The target is gamma-glutamylcyclotransferase from Hyphomicrobiales.

Target sequence: MDAGLIAWFGYGSLVNRATIGWAYEGAWPARLSGWRRHWRPRPDMPGFPAALLTVSADPEAGCDGLLVLDRVENLPALDRREGRYHRRLVDRAALSGVEVLPATCPVYVYEAMDHLPVHRDPPRILRSYLDVVMKGFLDEHGPDGLERFLQETFRFDMPIHEDRAAPVYPRHVPASAEERDLFDRLTASIQVE

Starting binder sequence: SDDDEELEKFLKKIGIALAYAANYFRKKGDLEATRFLQKRLNALLLYMEERGFDDFASKFFPH

Modelled complex:
Amino acid sequence: MDAGLIAWFGYGSLVNRATIGWAYEGAWPARLSGWRRHWRPRPDMPGFPAALLTVSADPEAGCDGLLVLDRVENLPALDRREGRYHRRLVDRAALSGVEVLPATCPVYVYEAMDHLPVHRDPPRILRSYLDVVMKGFLDEHGPDGLERFLQETFRFDMPIHEDRAAPVYPRHVPASAEERDLFDRLTASIQVE
Amino acid sequence: SDDDEELEKFLKKIGIALAYAANYFRKKGDLEATRFLQKRLNALLLYMEERGFDDFASKFFPH
């Protein structure tokens, strides 16, 4: 069996391979059933009150993302990146495309820690963060998958902070002008009404 | 180690100061000062993440 291998499912910035700072073994677009992606306020802490993406268990829900085959030795780096999240074991039957993984390989998803105090300022979705996420979904799932990301993600009613000129998100990588125009049109359409 | 703990404490103070300063100038509409301070904060946060100061870096931005 493939000792030293694990897998994890990314559903936010981790769908954008450019944000993964270590060598992993493989990655594929995938869908996770039984989990609902949603925005939520971040904990009260210094800095900008940026909303974060998370998932919650919901047997009626599903979300697209990126399935990554990785080495167990990279788990500490992933845990560090996901410092405000619990690592959760995923039922392999919940994943599309799980057959590409070794049969005994565990699969994880990261769920934001519960019960953290909410930032006293109202949360806002960072444009610089959203650009990274939407670029990832466009690249991995195409235009239709990008639209599904927007439709499937709950709490998208939070206001967007337009910060491309001074990006708050440290992992921001500029998208092309055409990509930015697309992202802006799509997000504007879901925040109307 | 004691040295890593002291470094982490020091860098936390710098990060907090940068975050408050960037927010202050952002609210005043001073884009140049905001950009300058935010860029330095972002570099510090990425460095702290690389050093394994996860409980600090994750406090400032979504993953």

All structures and binding outcomes here are computed predictions, and none has been measured in an assay.

## Step 1: Position 52

Q: What does Gly52→Glu, in a binder loop, do?

A: The design ranks about the same, so the starting sequence remains the baseline. Glycine only grazes target Arg80, whereas glutamate lies against it and forms a salt bridge, to no evident benefit.

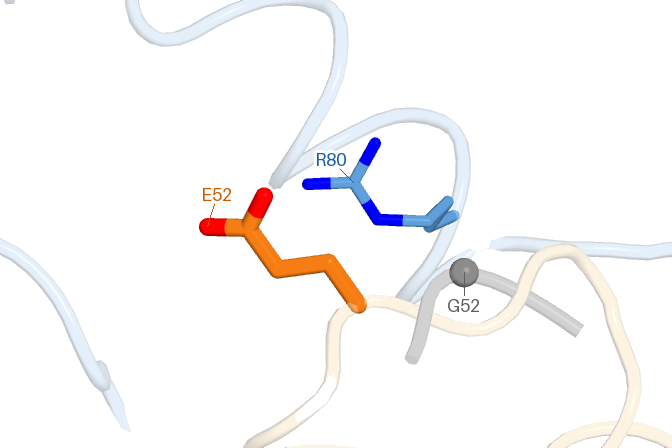
Gly52→Glu beside target Arg80, with the old side chain in gray, the new one in orange and target residues in blue. In every panel, a dashed line is a polar contact in that particular model; some don't hold up in repeat predictions, and the text doesn't count them.

## Step 2: Positions 23 and 61

Q: How do Asn23→Gln in helix 1 and Phe61→Met in the binder's tail fare?

A: The pair ranks better and becomes the baseline. Gln23 trades a hydrogen bond to the backbone of target Gly47 for packing against Gly47 and Phe48, perhaps through its longer reach. Met61 keeps target Pro170 and Arg171 as partners but leaves Tyr169. Either substitution could supply the gain.

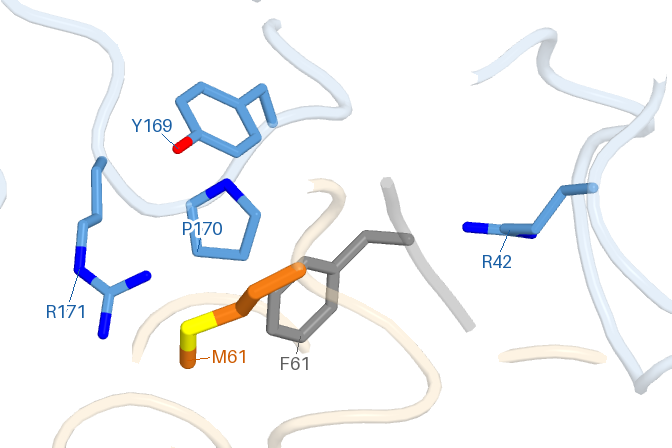
Phe61→Met with target Arg42, Tyr169, Pro170 and Arg171.

## Step 3: Position 49

Q: What follows from Glu49→Gln in binder helix 2?

A: Predicted affinity decreases, and the baseline stays. The salt bridge to target Arg171 becomes a hydrogen bond, and glutamine also rests against target Arg81. Charge pairing probably matters here, although binder Arg26 and Lys27 also lose their contacts with target Phe48 and Asp121.

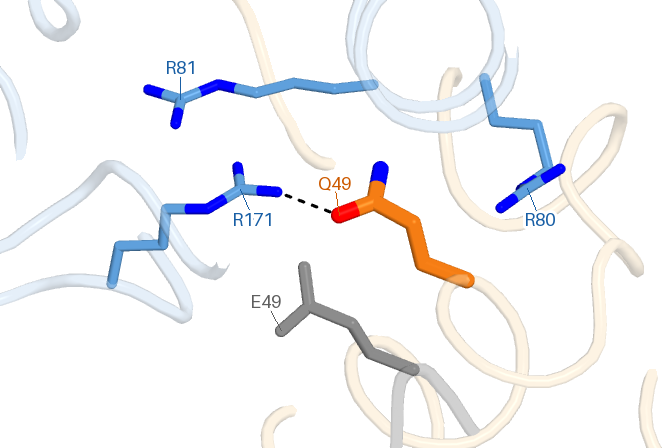
Glu49→Gln with target Arg80, Arg81 and Arg171.

## Step 4: Positions 23 and 58

Q: What happens with Gln23→Val in binder helix 1 and Ser58→Leu in helix 3?

A: This variant underperforms in silico and is dropped. The shorter Val23 reaches target Gly47 but no longer Phe48. Leu58 engages more than serine does, meeting target Gly83 and Arg84 and hydrogen bonding to Arg42 through its backbone, but binder Lys59 stops packing against Arg84. The two effects cannot be separated.

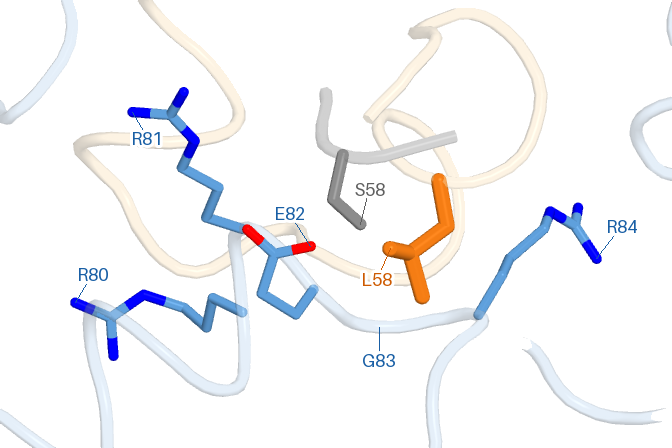
Ser58→Leu with target residues Arg80 through Arg84.

## Step 5: Positions 26 and 46

Q: How does the binder respond to Arg26→Val in helix 1 and Leu46→Asp in helix 2?

A: It ranks far worse, and neither is kept. In the baseline, Arg26 lies against target Phe48 and Leu46 against target Pro170. The variant cannot be placed reliably, so its contacts are unknown. Shortening one side chain and putting a charge beside a nonpolar ring are both plausible costs.

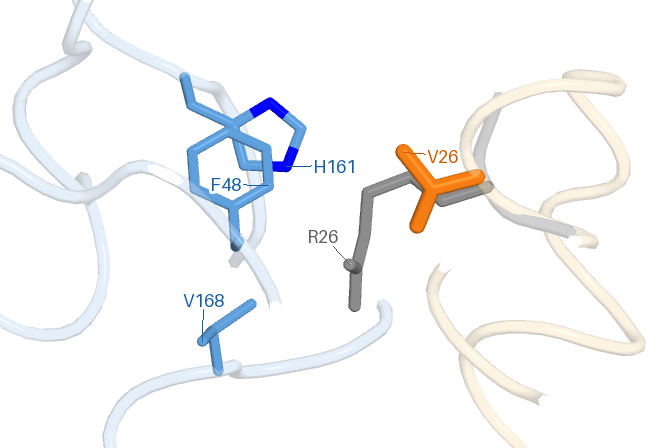
Arg26→Val, with the variant laid onto the earlier design's pose, near target Phe48, His161 and Val168.

## Step 6: Positions 38 and 63

Q: What comes of Gln38→Tyr in helix 2 and His63→Phe at the binder's C-terminus?

A: Predicted affinity decreases sharply, so the baseline stands. Tyr38 preserves the contact with target Val168. Phe63 stays against target Arg81 but loses histidine's hydrogen bonds to Glu82, Tyr129 and the Arg81 backbone, along with its packing against Glu82 and Tyr85. Losing this polar network is the likelier cause, though it is not tested alone.

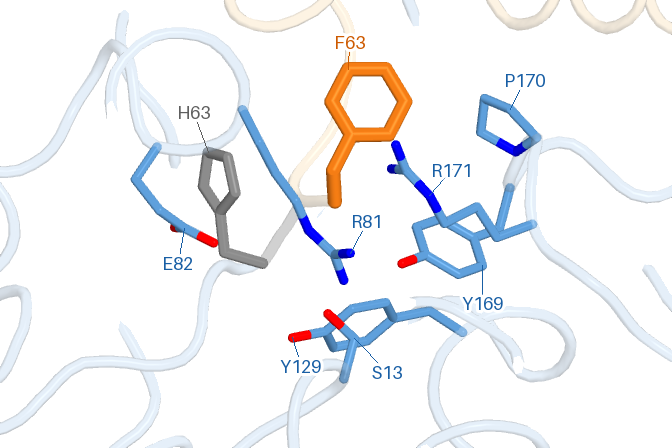
His63→Phe amid target residues including Ser13, Arg81, Glu82 and Tyr129.

## Step 7: Positions 16 and 26

Q: What do Ile16→Gln and Arg26→Val, both in binder helix 1, do?

A: The design underperforms badly in silico and is set aside. Gln16, like isoleucine, only skims target Pro46. Val26 loses target Phe48, while binder Ala19 and Gln23 lose target Pro46 and Gly47. A second large drop involving Val26 suggests that the long arginine helps hold this target loop, without proving it.

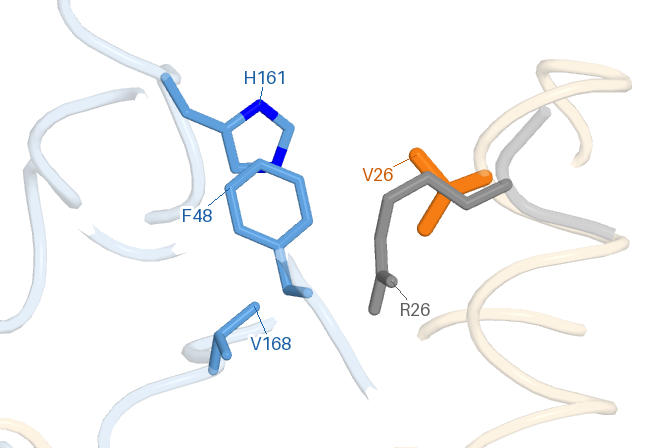
Arg26→Val with target Phe48, His161 and Val168.

## Step 8: Positions 16 and 62

Q: How do Ile16→Tyr in helix 1 and Pro62→Gly in the binder's tail fare?

A: Together they outperform the baseline in silico and are carried forward. Tyr16 settles against target Pro46, and aromatic rings generally pair well with proline. Gly62 gives up packing against target Leu52, Tyr129 and Tyr169, but may let the tail adjust. Binder Tyr20, Ser58 and Lys59 gain contacts with target Gly47, Arg84 and Asp44, respectively. The credit belongs to the pair.

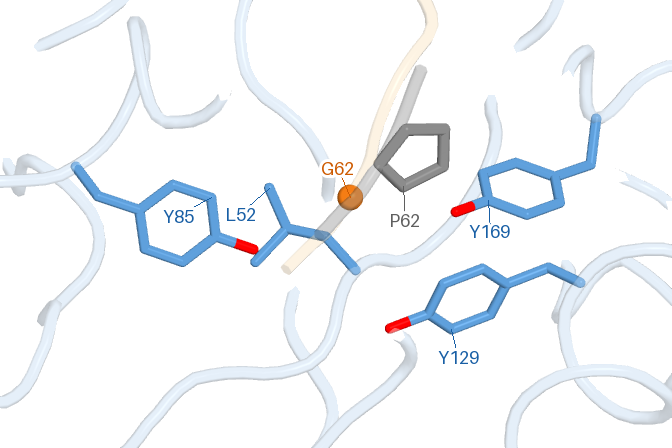
Pro62→Gly with target Leu52, Tyr85, Tyr129 and Tyr169.

## Step 9: Position 54

Q: What is the effect of Asp54→Tyr in binder helix 3?

A: Predicted affinity increases, making this the new baseline. Tyrosine gives up the salt bridge to target Arg80 but still lies against it, and a broad ring may suit arginine's flat, charged end. Binder His63 also shifts its backbone hydrogen bonds, regaining target Tyr129 while losing links to Ser13 and Leu14.

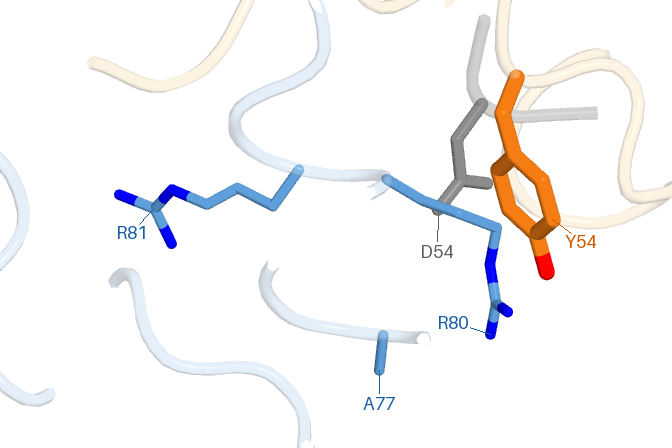
Asp54→Tyr with target Ala77, Arg80 and Arg81.

## Step 10: Position 10

Q: What does Phe10→Glu in binder helix 1 do?

A: The ranking hardly moves, and the substitution is not adopted. Neither residue makes lasting contact with the target, which may explain why so large a chemical change is tolerated.

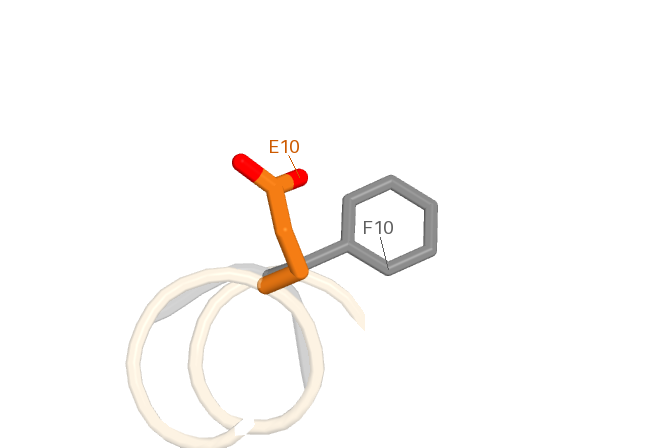
Phe10→Glu, with no target residue close enough to draw.

## Step 11: Positions 10 and 25

Q: What if Phe10→Glu comes with Phe25→Tyr, also in binder helix 1?

A: Predicted affinity is essentially unchanged, and the baseline stays. Neither position steadily engages the target, before or after. Binder His63 gains contact with target Gly10 without apparent benefit.

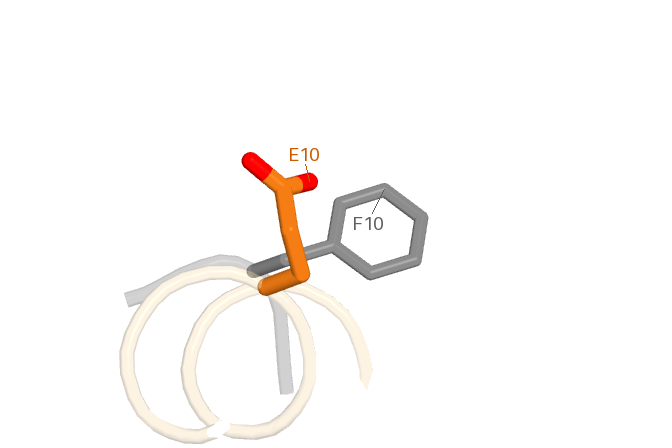
Phe10→Glu in the double variant, with no target residue near enough to show.

## Step 12: Positions 54 and 55

Q: How do Tyr54→Val and Asp55→Ser, neighbours in binder helix 3, fare?

A: They rank worse and are discarded. Val54 still meets target Arg80, with a smaller side chain. Ser55 loses aspartate's salt bridge and backbone hydrogen bond to target Arg84. Binder helix 1 also loses contacts with target Phe48 and Asp121, so the cost may be spread out.

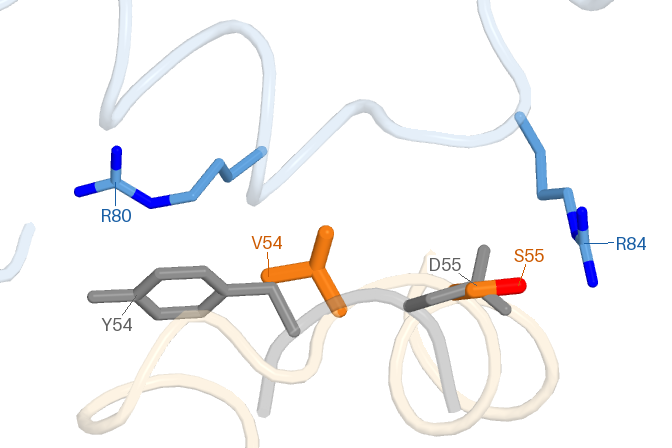
Tyr54→Val and Asp55→Ser with target Arg80 and Arg84.

## Step 13: Positions 20 and 62

Q: What follows from Tyr20→Glu in helix 1 and Gly62→Pro in the binder's tail?

A: Predicted affinity decreases greatly, and neither is retained. Tyr20 covers target Pro46 and Gly47, whereas glutamate scarcely reaches Pro46. Pro62 recovers its contacts with target Leu52, Tyr129 and Tyr169, but binder Asp55 and Ser58 lose hydrogen bonds to target Arg84. Earlier baselines carry Pro62, which casts suspicion on Glu20, though both may contribute.

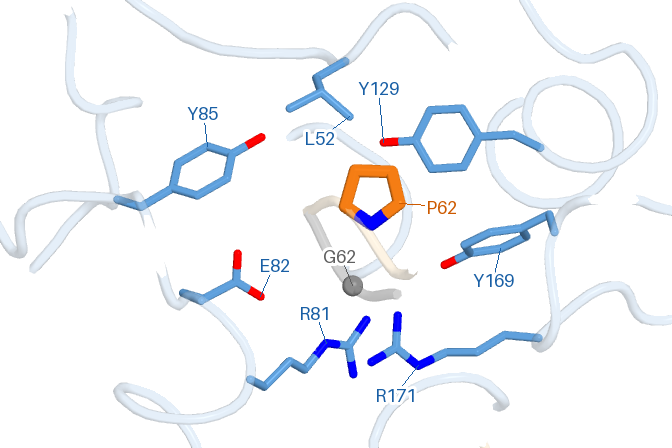
Gly62→Pro amid target residues including Leu52, Tyr129 and Tyr169.

## Step 14: Positions 20 and 45

Q: What happens with Tyr20→Gln in binder helix 1 and Leu45→Phe in helix 2?

A: The variant ranks far worse, leaving the baseline in place. Phe45 makes fuller contact with target Pro170, but Gln20 loses tyrosine's packing against target Pro46 and Gly47. Binder Arg35 and Asp55 also lose polar links to target Ala165 and Arg84. Alongside step 13, this suggests that the ring at position 20 matters, although neither step isolates it.

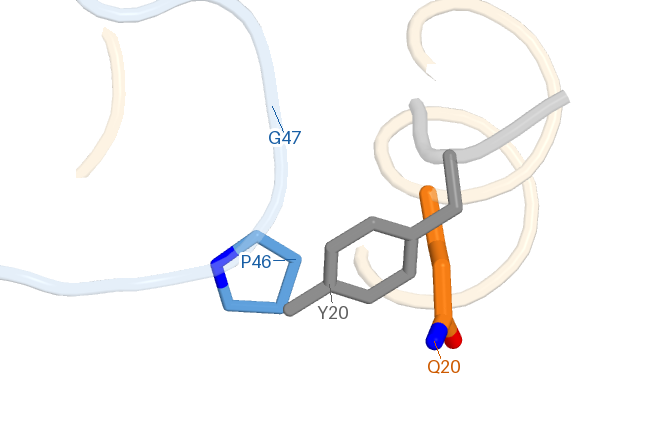
Tyr20→Gln with target Pro46 and Gly47.

## Step 15: Position 31

Q: How does the binder respond to Leu31→Lys in helix 2?

A: It performs on a par with the baseline in silico, and Leu31 stays. Neither side chain holds a contact with the target, so the added charge apparently finds no partner.

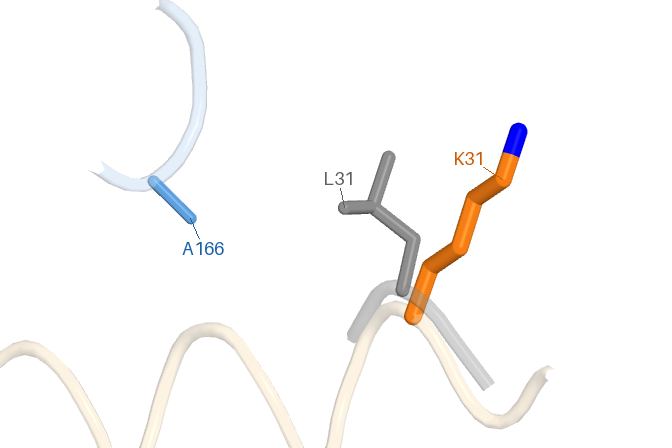
Leu31→Lys near target Ala166.

## Step 16: Position 21

Q: What comes of Ala21→Gly in binder helix 1?

A: The design ranks about level, so Ala21 remains. Neither residue consistently touches the target. Glycine tends to destabilize helices, but no clear penalty appears here.

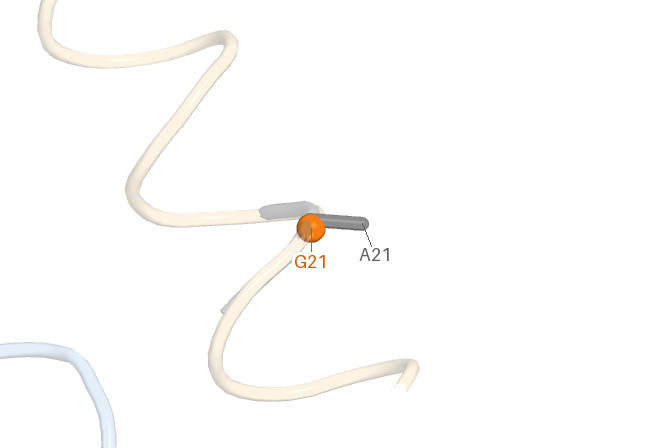
Ala21→Gly, with no target residue within drawing range.

## Step 17: Position 35

Q: What is the effect of Arg35→Lys in binder helix 2?

A: Predicted affinity holds roughly steady, and the baseline keeps arginine. Lysine preserves the packing against target Ala166 but loses the hydrogen bond to the Ala165 backbone. That bond may be dispensable, or offset by a new contact between binder Gln38 and target Pro167.

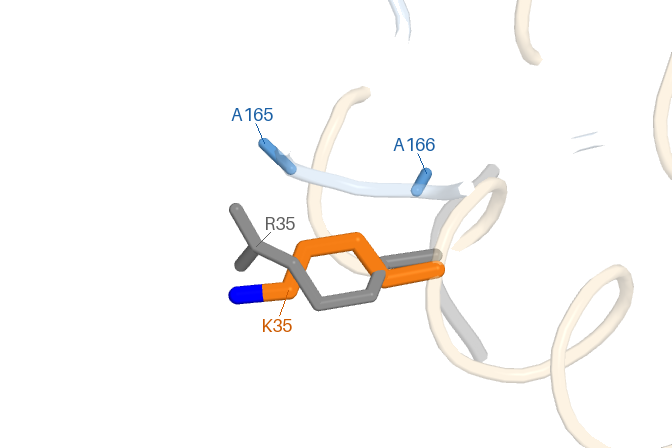
Arg35→Lys with target Ala165 and Ala166.

## Step 18: Positions 46 and 55

Q: What do Leu46→Tyr in binder helix 2 and Asp55→Gln in helix 3 do?

A: The pair underperforms in silico and is not kept. Leucine only brushes target Pro170, while Tyr46 rests on it and hydrogen bonds to its backbone. Gln55 retains the backbone hydrogen bond to target Arg84 but loses the salt bridge, and binder His63 loses a hydrogen bond to target Glu82. As in step 12, removing the charge at position 55 is a plausible cause.

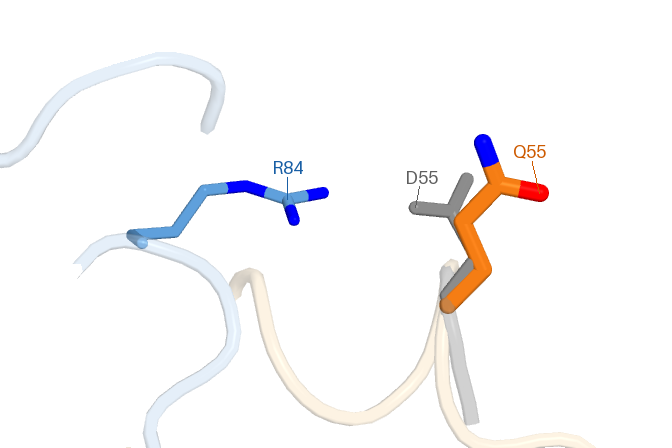
Asp55→Gln with target Arg84.

## What the predictions favor

The best design is the baseline from step 9: SDDDEELEKFLKKIGYALAYAAQYFRKKGDLEATRFLQKRLNALLLYMEERGFYDFASKFMGH

It carries Ile16→Tyr, Asn23→Gln, Asp54→Tyr, Phe61→Met and Pro62→Gly. It ranks far better than the start, and its interface is predicted with confidence.

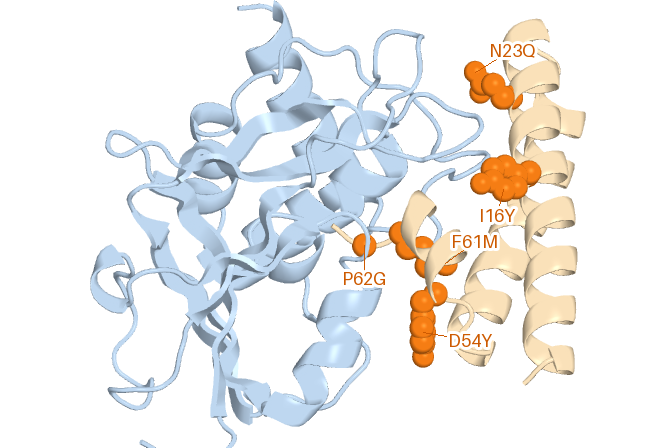
The final complex, with the target in pale blue, the binder in pale orange and side chains that differ from the start as orange spheres.

Against target Pro46, Gly47 and Phe48, the predictions favor aromatic rings at binder positions 16 and 20 and long side chains such as Gln23 and Arg26. Along target residues 165 to 171, binder Arg35, Gln38, Asn42 and Met61 supply packing and hydrogen bonds, with lysine tolerated at 35.

The target's arginines appear to want different partners. Acidic binder residues at 49 and 55 suit target Arg171 and Arg84, while target Arg80 favors tyrosine over aspartate at binder position 54. The preferred binder tail ends in a flexible Gly62 and a His63 that hydrogen bonds to target Glu82.

The predictions argue against neutralizing binder Glu49. Less certainly, because the evidence comes from paired substitutions, they also argue against removing the ring of Tyr20, shortening Arg26, neutralizing Asp55 or making His63 nonpolar. The substitutions tried at binder positions 10, 21, 25 and 31, which lack lasting target contacts, offer no predicted gain.